# A helical minibinder for a histidine-containing phosphotransfer protein

A tyrosine sits at the heart of this site, offering a ring to lie against and a hydroxyl for hydrogen bonding. It belongs to the target, a histidine-containing phosphotransfer protein from the Cannabaceae, which we approach with a 66-residue minibinder. All structures and effects on binding here are a model's informed guesses, with nothing measured.

Target sequence: MVGINRAQQHRNFVRSMNEQGILDHHFGYLETLQSDDNPLYISQLLGSFFRNAEAHIEEITRYMSEARFNFVNVHDTAHQLKGASANIGGCRVALACQELLQACYNKDKEGCFTSLERVKQEYNILHENLRRFCEFERANHAADEARRCRH

Starting binder sequence: MTKEEAIEKMKRLAQRIPADNSKADVNEFLREYNRFGGKPGKLDEEELQYFRTMYFLVLLFVNDRR

Predicted starting complex, target first:
């Protein structure tokens, strides 16, 4: 695929992710916010999302390890992770979060552990694919900066 | 100001906030969001989802800076 320009590479990547069901149309809303003034906007957003999502997963894991299983704290944190994932188009992560919320509602501790493992699995899939996208954008930006002879 | 003009204004604020993180820009974004997002019948489902996405992005950047 030598000779495919950077914009076409981005479109092909996003199309592939949508076709695999890893992303949905909400990712398109993020793309409309991309501007020439900040060519790394999407990568900055995704970096913030990764930190936010990983912090929430760590919090849920901690709450579920406490001697007194606090369903309210697990629920509230999982709800935040669901919202964040849905807003960037991470529909499979959001679905796994919804299963965790249902387990919390049912006070089903075993269901919570099972659902958290699925959340982690789906997050890892999403993270790995979007990390490749961010690497792609960084390489493009670094090449543009080197061309400007910036020191 | 029309609905379309408000959406475009909020889009430009959402694009600028990651770079300048100004309290005035964040407050102005939230004012416009509250003007439209909480009023029944002003937004269809797709528009409401787009507003919610922009709101989430603004909060994501604001909270990440802590």
């Amino acid at each position: 695929m030598v000779g495919i320009n950077r914009a076409q590479q981005h479109r092909n990547f996003v199309r592939s992710m949508n076709e695999q069901g890893i992303l949905d149309h909400h990712f398109g809303y993020l793309e409309t916010l991309q501007s020439d003034d900040n060519p790394l906007y999407i990568s900055q957003l995704l970096g913030s999302f990764f930190r936010n999502a990983e912090a929430h997963i760590e919090e849920i894991t901690r709450y579920m390890s406490e001697a007194r299983f606090n369903f309210v704290n697990v629920h509230d944190t999982a709800h935040q992770l669901k919202g964040a994932s849905a807003n960037i188009g991470g529909c499979r992560v959001a679905l796994a979060c919804q299963e965790l919320l249902q387990a919390c509602y049912n006070k089903d501790k075993e269901g919570c552990f099972t659902s958290l493992e699925r959340v982690k699995q789906e997050y890892n899939i999403l993270h790995e694919n979007l990390r490749r996208f961010c690497e792609f954008e960084r390489a493009n930006h670094a090449a543009d900066e080197a061309r400007r002879c910036r020191h | 100001m029309t609905k379309e003009e408000a959406i475009e204004k909020m889009k430009r604020l959402a694009q600028r906030i990651p770079a300048d993180n100004s309290k005035a820009d964040v407050n102005e974004f939230l004012r416009e969001y509250n003007r439209f997002g909480g009023k029944p019948g002003k937004l269809d489902e797709e528009e409401l989802q787009y507003f919610r996405t922009m709101y989430f992005l603004v909060l994501l950047f604001v909270n990440d800076r802590r």

That tyrosine is Y41. At the start, the binder's helix 1 meets target T32, L33 and Y41, while helix 3 runs from target Y29 past L45 to N52. Just beyond helix 3, binder D64 forms a salt bridge with target R51. Each candidate mutates the working design, the best binder so far.

## F56Y and F61R

When F56Y and F61R are introduced into the working design, predicted binding declines. In helix 3, F56 rests against target A84 and N87, and F61 against target Y41, Q44 and L45. The mutations add a hydroxyl and a charge to these contacts, but the candidate has no reliable pose, and either could be responsible.

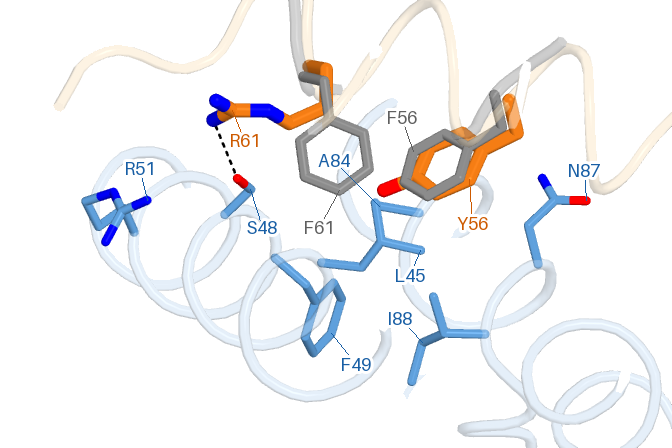
F56Y and F61R near target L45, S48, A84 and N87, with old side chains gray, new ones orange and target residues blue. These views use one predicted model apiece and draw its polar contacts as dashes; the text goes by what most predictions agree on, which may be fewer bonds.

## F61N

For the F61N variant, computed affinity falls. The model cannot place this binder confidently. Small, polar asparagine probably fails to replace the ring's nonpolar contact with target Y41 and L45.

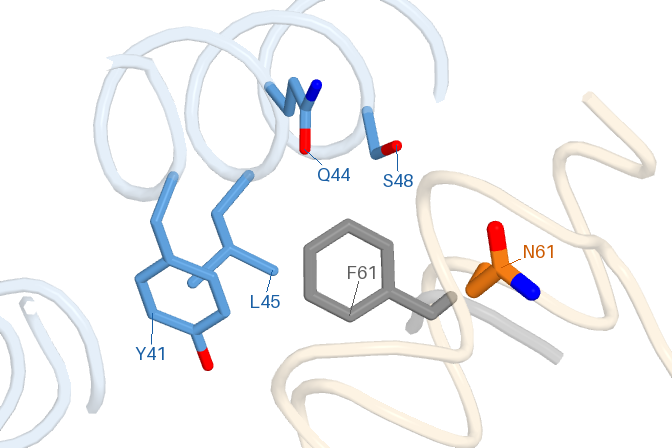
F61N with target Y41, Q44, L45 and S48.

## I7L and L57N

The I7L/L57N variant gains predicted affinity and becomes the working design. Position 7, in helix 1, makes no steady target contact with either residue. In helix 3, L57 touches target L30 and L45; N57 keeps L45 and hydrogen-bonds to the backbone of target N87. This suggests the spot rewards an amide, although neither mutation is tested alone.

Elsewhere, the binder's Q15 backbone gains a hydrogen bond to target N38, and binder E46 gains one to target Y29. Binder P18 reaches target Q44, while binder F56 leaves target A84.

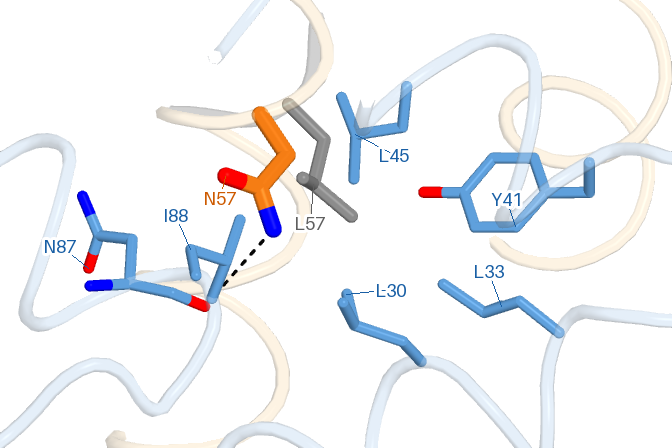
L57N with target L30, Y41, L45 and N87.

## P18Q and L60V

The P18Q/L60V change seems to hurt modelled binding badly. P18, in helix 1, lies against target Y41 and Q44, and L60, in helix 3, against target S48, F49 and N52. No dependable pose emerges. Glutamine may be too long for the first spot, or valine too short for the second.

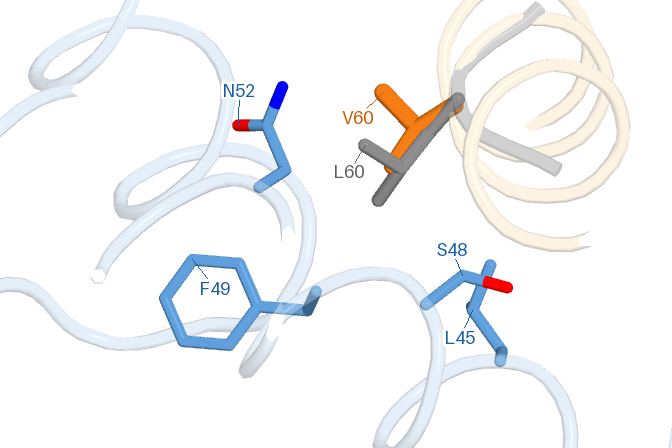
L60V, overlaid on the earlier pose, with target L45, S48, F49 and N52.

## F61V and D64E

With F61V and D64E in the working design, predicted binding drops sharply. At this stage F61 only grazes target S48, while D64 hydrogen-bonds to S48 and pairs with target R51. Glutamate keeps the charge but reaches farther, and valine removes the ring. Without a trustworthy pose, their effects remain unclear.

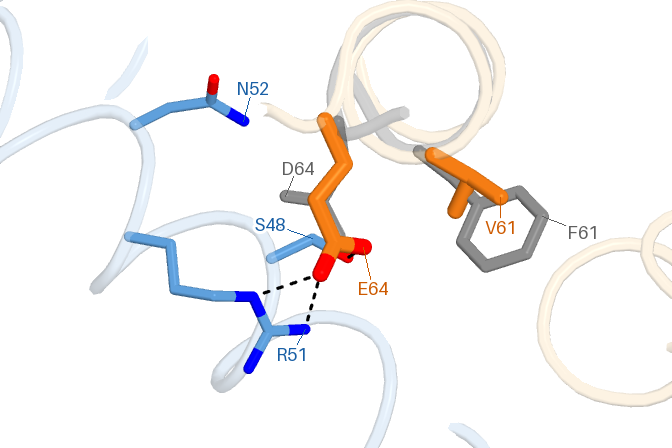
F61V and D64E with target S48, R51 and N52.

## K11R and F61K

For the K11R/F61K variant, computed affinity declines steeply. K11, in helix 1, lies along target T32 and L33, where arginine would bring a broader tip. Lysine at 61 again replaces the ring with a charge. The placement is uncertain, and neither mutation can be singled out.

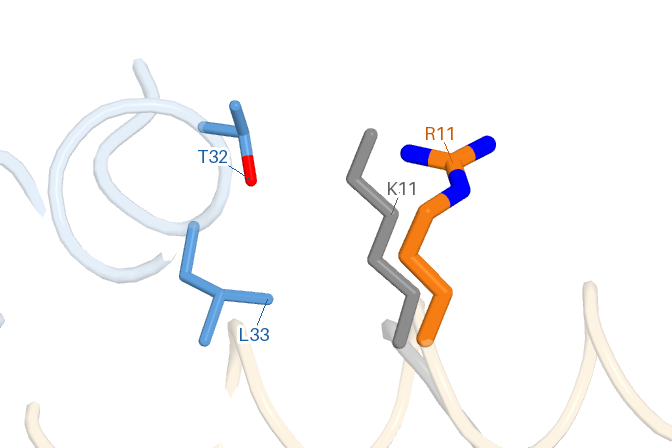
K11R, overlaid on the earlier pose, with target T32 and L33.

## A14G and Q49R

The A14G/Q49R variant loses much of its predicted affinity. A14 only brushes target Y41, whereas Q49, in helix 3, touches and hydrogen-bonds to target Y29. No convincing complex results. Glycine may loosen helix 1, or arginine may disturb the Y29 contact.

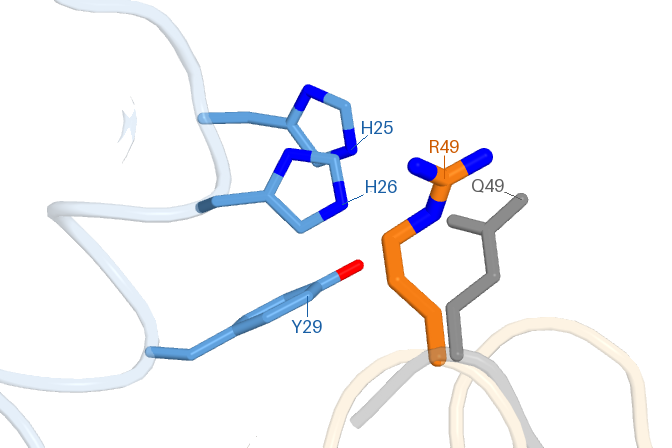
Q49R, overlaid on the earlier pose, with target H25, H26 and Y29.

## P18E and F56Y

The P18E/F56Y change appears very harmful to modelled binding. It brings a long, charged side chain to target Y41 and Q44, and a hydroxyl to the ring beside target N87. Either could be a poor fit, but the pose is too uncertain to tell.

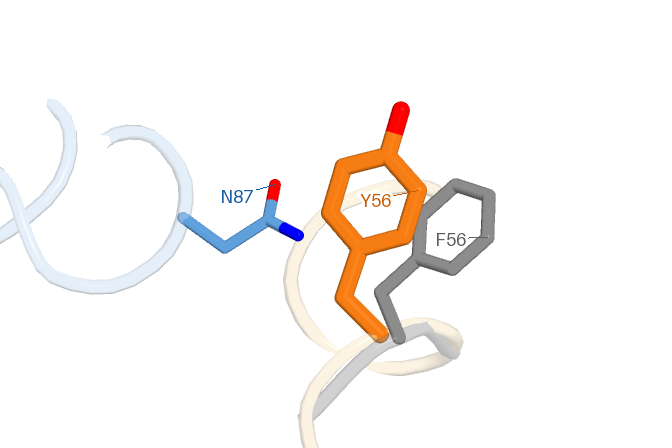
F56Y, overlaid on the earlier pose, with target N87.

## Q49R and D64E

When Q49R and D64E enter the working design together, predicted binding weakens greatly. Both lengthen polar side chains, one hydrogen-bonded to target Y29 and the other to target S48. The model finds no settled pose. Each mutation has appeared in another losing pair, which raises suspicion without isolating either.

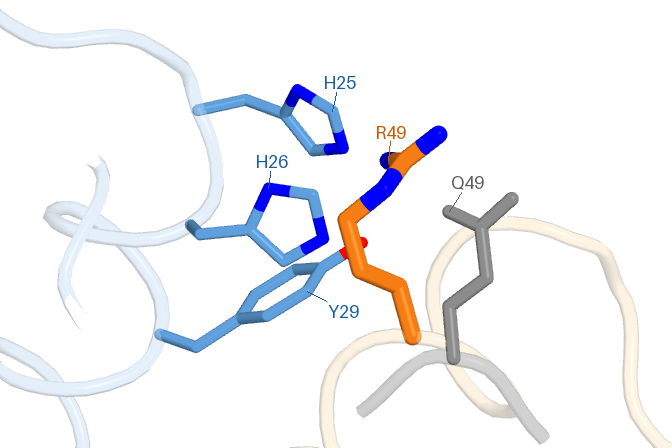
Q49R, overlaid on the earlier pose, with target H25, H26 and Y29.

## L60I

For the L60I variant, expected affinity declines. Like leucine, I60 touches target S48 and F49; it also reaches target L45, and now meets target N52 through a hydrogen bond from its own backbone. Binder N57 gains hydrogen bonds to target Y41 and N87, but binder Q49 loses its bond to target Y29, E46 no longer rests on that ring, and T53 leaves N87. Branching close to the backbone may shift helix 3, so new contacts need not mean a better fit.

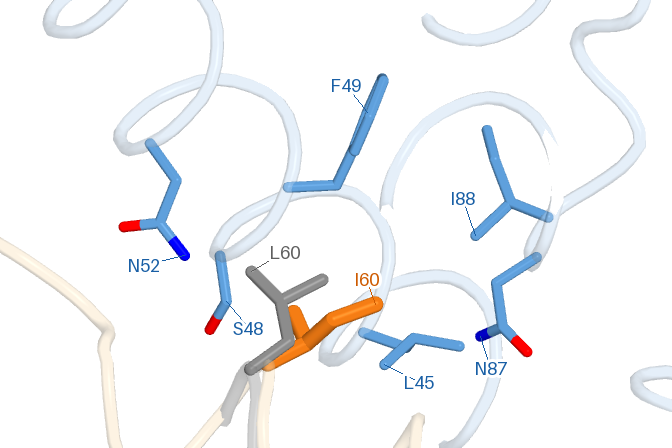
L60I with target L45, S48, F49 and N52.

## T53V and N57D

The T53V/N57D variant suffers a large loss of predicted affinity. T53, in helix 3, sits against target Y29 and N87, and valine removes its hydroxyl. Aspartate at 57 puts a charge beside target L45 and cannot donate a hydrogen bond to the N87 backbone. That is a plausible cause, but there is no firm pose to confirm it.

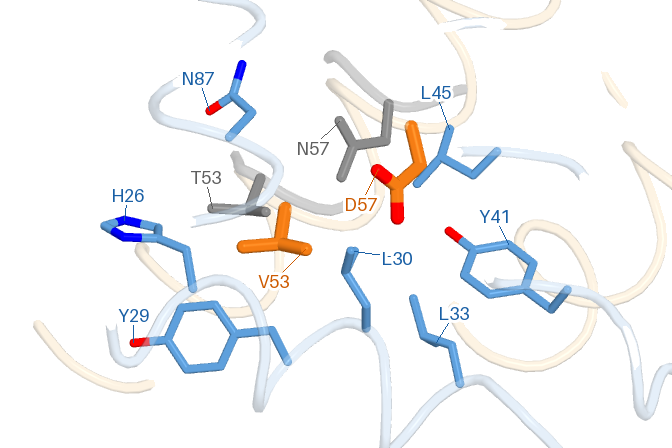
T53V and N57D, overlaid on the earlier pose, with target Y29, L45 and N87.

## Q15N and Y50I

The Q15N/Y50I change seems to help modelled binding greatly, and both mutations join the working design. In helix 1, Q15 touches target L33 and hydrogen-bonds to its backbone. The shorter N15 keeps that bond and the one to target N38, nestles among target Q34, S35, N38 and Y41, and bonds to both the backbone and side chain of S35.

In helix 3, I50 gives up tyrosine's hydrogen bond to target T32, keeps target Y29 and adds nonpolar contact with L33. Binder T53 shifts from Y29 and N87 to L33, binder N57 bonds to Y41, and binder P18 leaves Y41. A snugger loop contact and better coverage of L33 may both contribute.

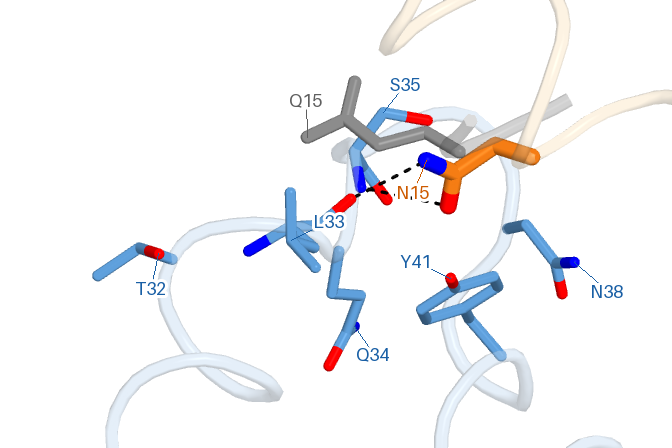
Q15N with target L33, Q34, S35, N38 and Y41.

## A14P and T53V

Introducing A14P and T53V makes predicted binding much weaker. A14 is scarcely in contact with target Y41, but proline there would remove a backbone hydrogen bond within helix 1. T53V also alters the side chain now against target L33. Helix distortion is a reasonable guess, though the candidate cannot be placed reliably.

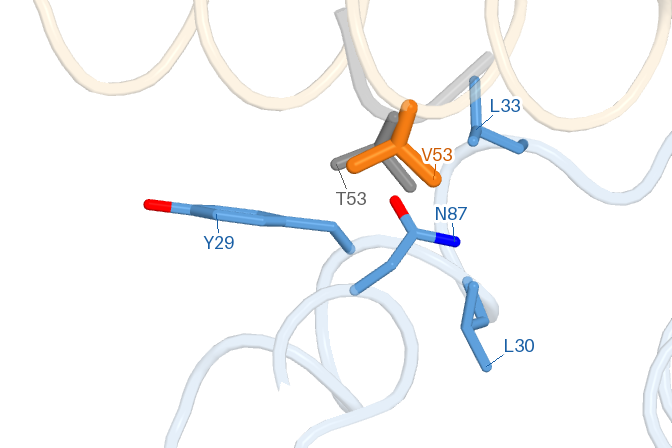
T53V, overlaid on the earlier pose, with target Y29, L30, L33 and N87.

## N15L and L60G

For the N15L/L60G variant, computed affinity plunges. Leucine cannot make the side-chain hydrogen bonds of N15 to target L33 and S35, and glycine leaves no side chain against target S48, F49 and N52. Either loss could explain why no clear pose appears.

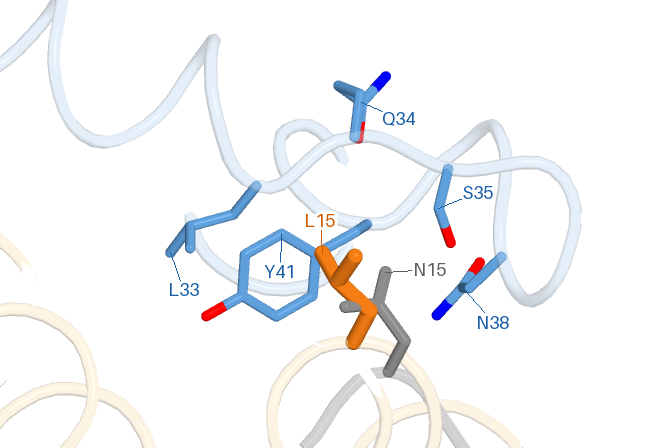
N15L with target L33, Q34, S35, N38 and Y41.

## F61W

The F61W variant loses predicted affinity. In the current working design, F61 again lies against target Y41, Q44 and L45, whereas W61 merely skims target S48. The larger ring apparently cannot occupy the same spot, so aromatic character alone seems insufficient.

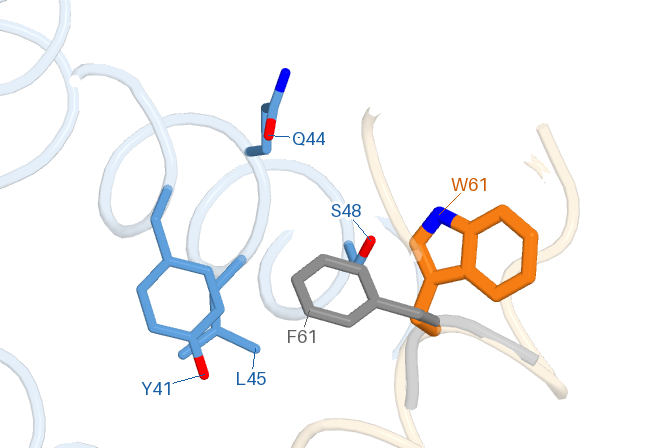
F61W with target Y41, Q44, L45 and S48.

## N15Q and Q49Y

The N15Q/Q49Y change seems to hurt modelled binding severely. Q15 still hydrogen-bonds to target L33, S35 and N38, but loses the S35 backbone bond and the close fit against Q34, S35 and N38. Y49 adds target H26 to the existing contact with target Y29, while binder I50 and T53 both leave L33. The result fits a preference for asparagine at 15, although Y49 may share the blame.

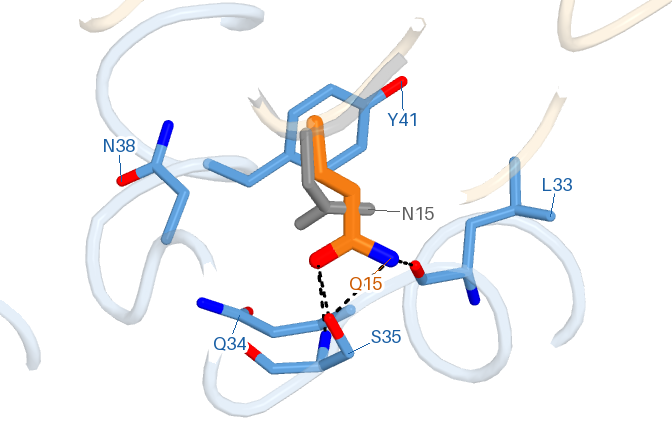
N15Q with target L33, Q34, S35, N38 and Y41.

## P18A

When P18A is introduced into the working design, predicted binding improves, and the mutation is kept. P18 touches only target Q44, while A18 reaches target Y41 too. Binder F61 adds contact with target S48, though binder E46 leaves target Y29. Alanine may let helix 1 settle better while staying compact, unlike the glutamine and glutamate tried in earlier pairs.

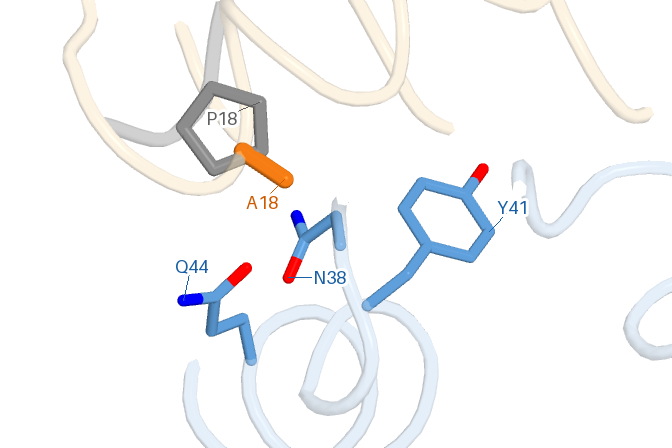
P18A with target N38, Y41 and Q44.

## The resulting design

The best design overall carries I7L, Q15N, P18A, Y50I and L57N. Its modelled interface is confident, and it is predicted to bind far better than the start.

Final binder sequence: MTKEEALEKMKRLANRIAADNSKADVNEFLREYNRFGGKPGKLDEEELQIFRTMYFNVLLFVNDRR

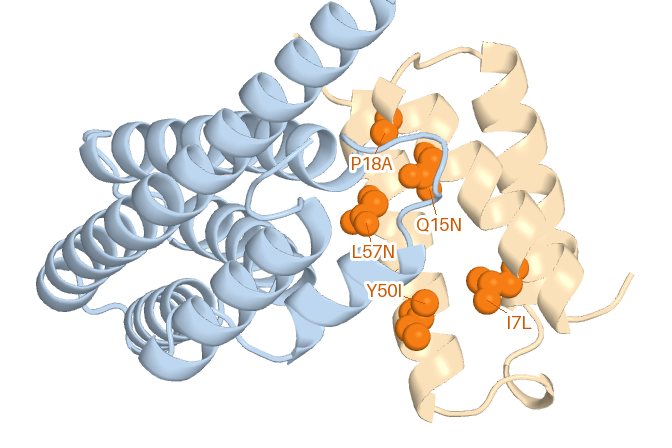
The final complex, with the target pale blue, the binder pale orange and side chains that differ from the start as orange spheres.

## What this target wants

On binder helix 1, the predictions favor a short amide at 15 to hydrogen-bond with the target's L33 to N38 stretch, and a small alanine at 18 against target Y41 and Q44.

On helix 3, they favor nonpolar isoleucine at 50, covering target L33 alongside binder K11, T53 and M54, and a neutral amide at 57 that bonds to target Y41 and N87. The choices at 15, 50 and 57 all come from paired mutations. Single mutations support leucine at 60, against target F49, and phenylalanine at 61, against target Y41 and L45. Beyond the helix, binder D64 retains its acidic pairing with target R51.

The predictions argue against isoleucine at 60 and against asparagine or tryptophan at 61. With less certainty, they also discourage shrinking 60, adding charge at 57 or 61, lengthening 15, 18, 49 or 64, using tyrosine at 56 or valine at 53, and placing glycine or proline at 14.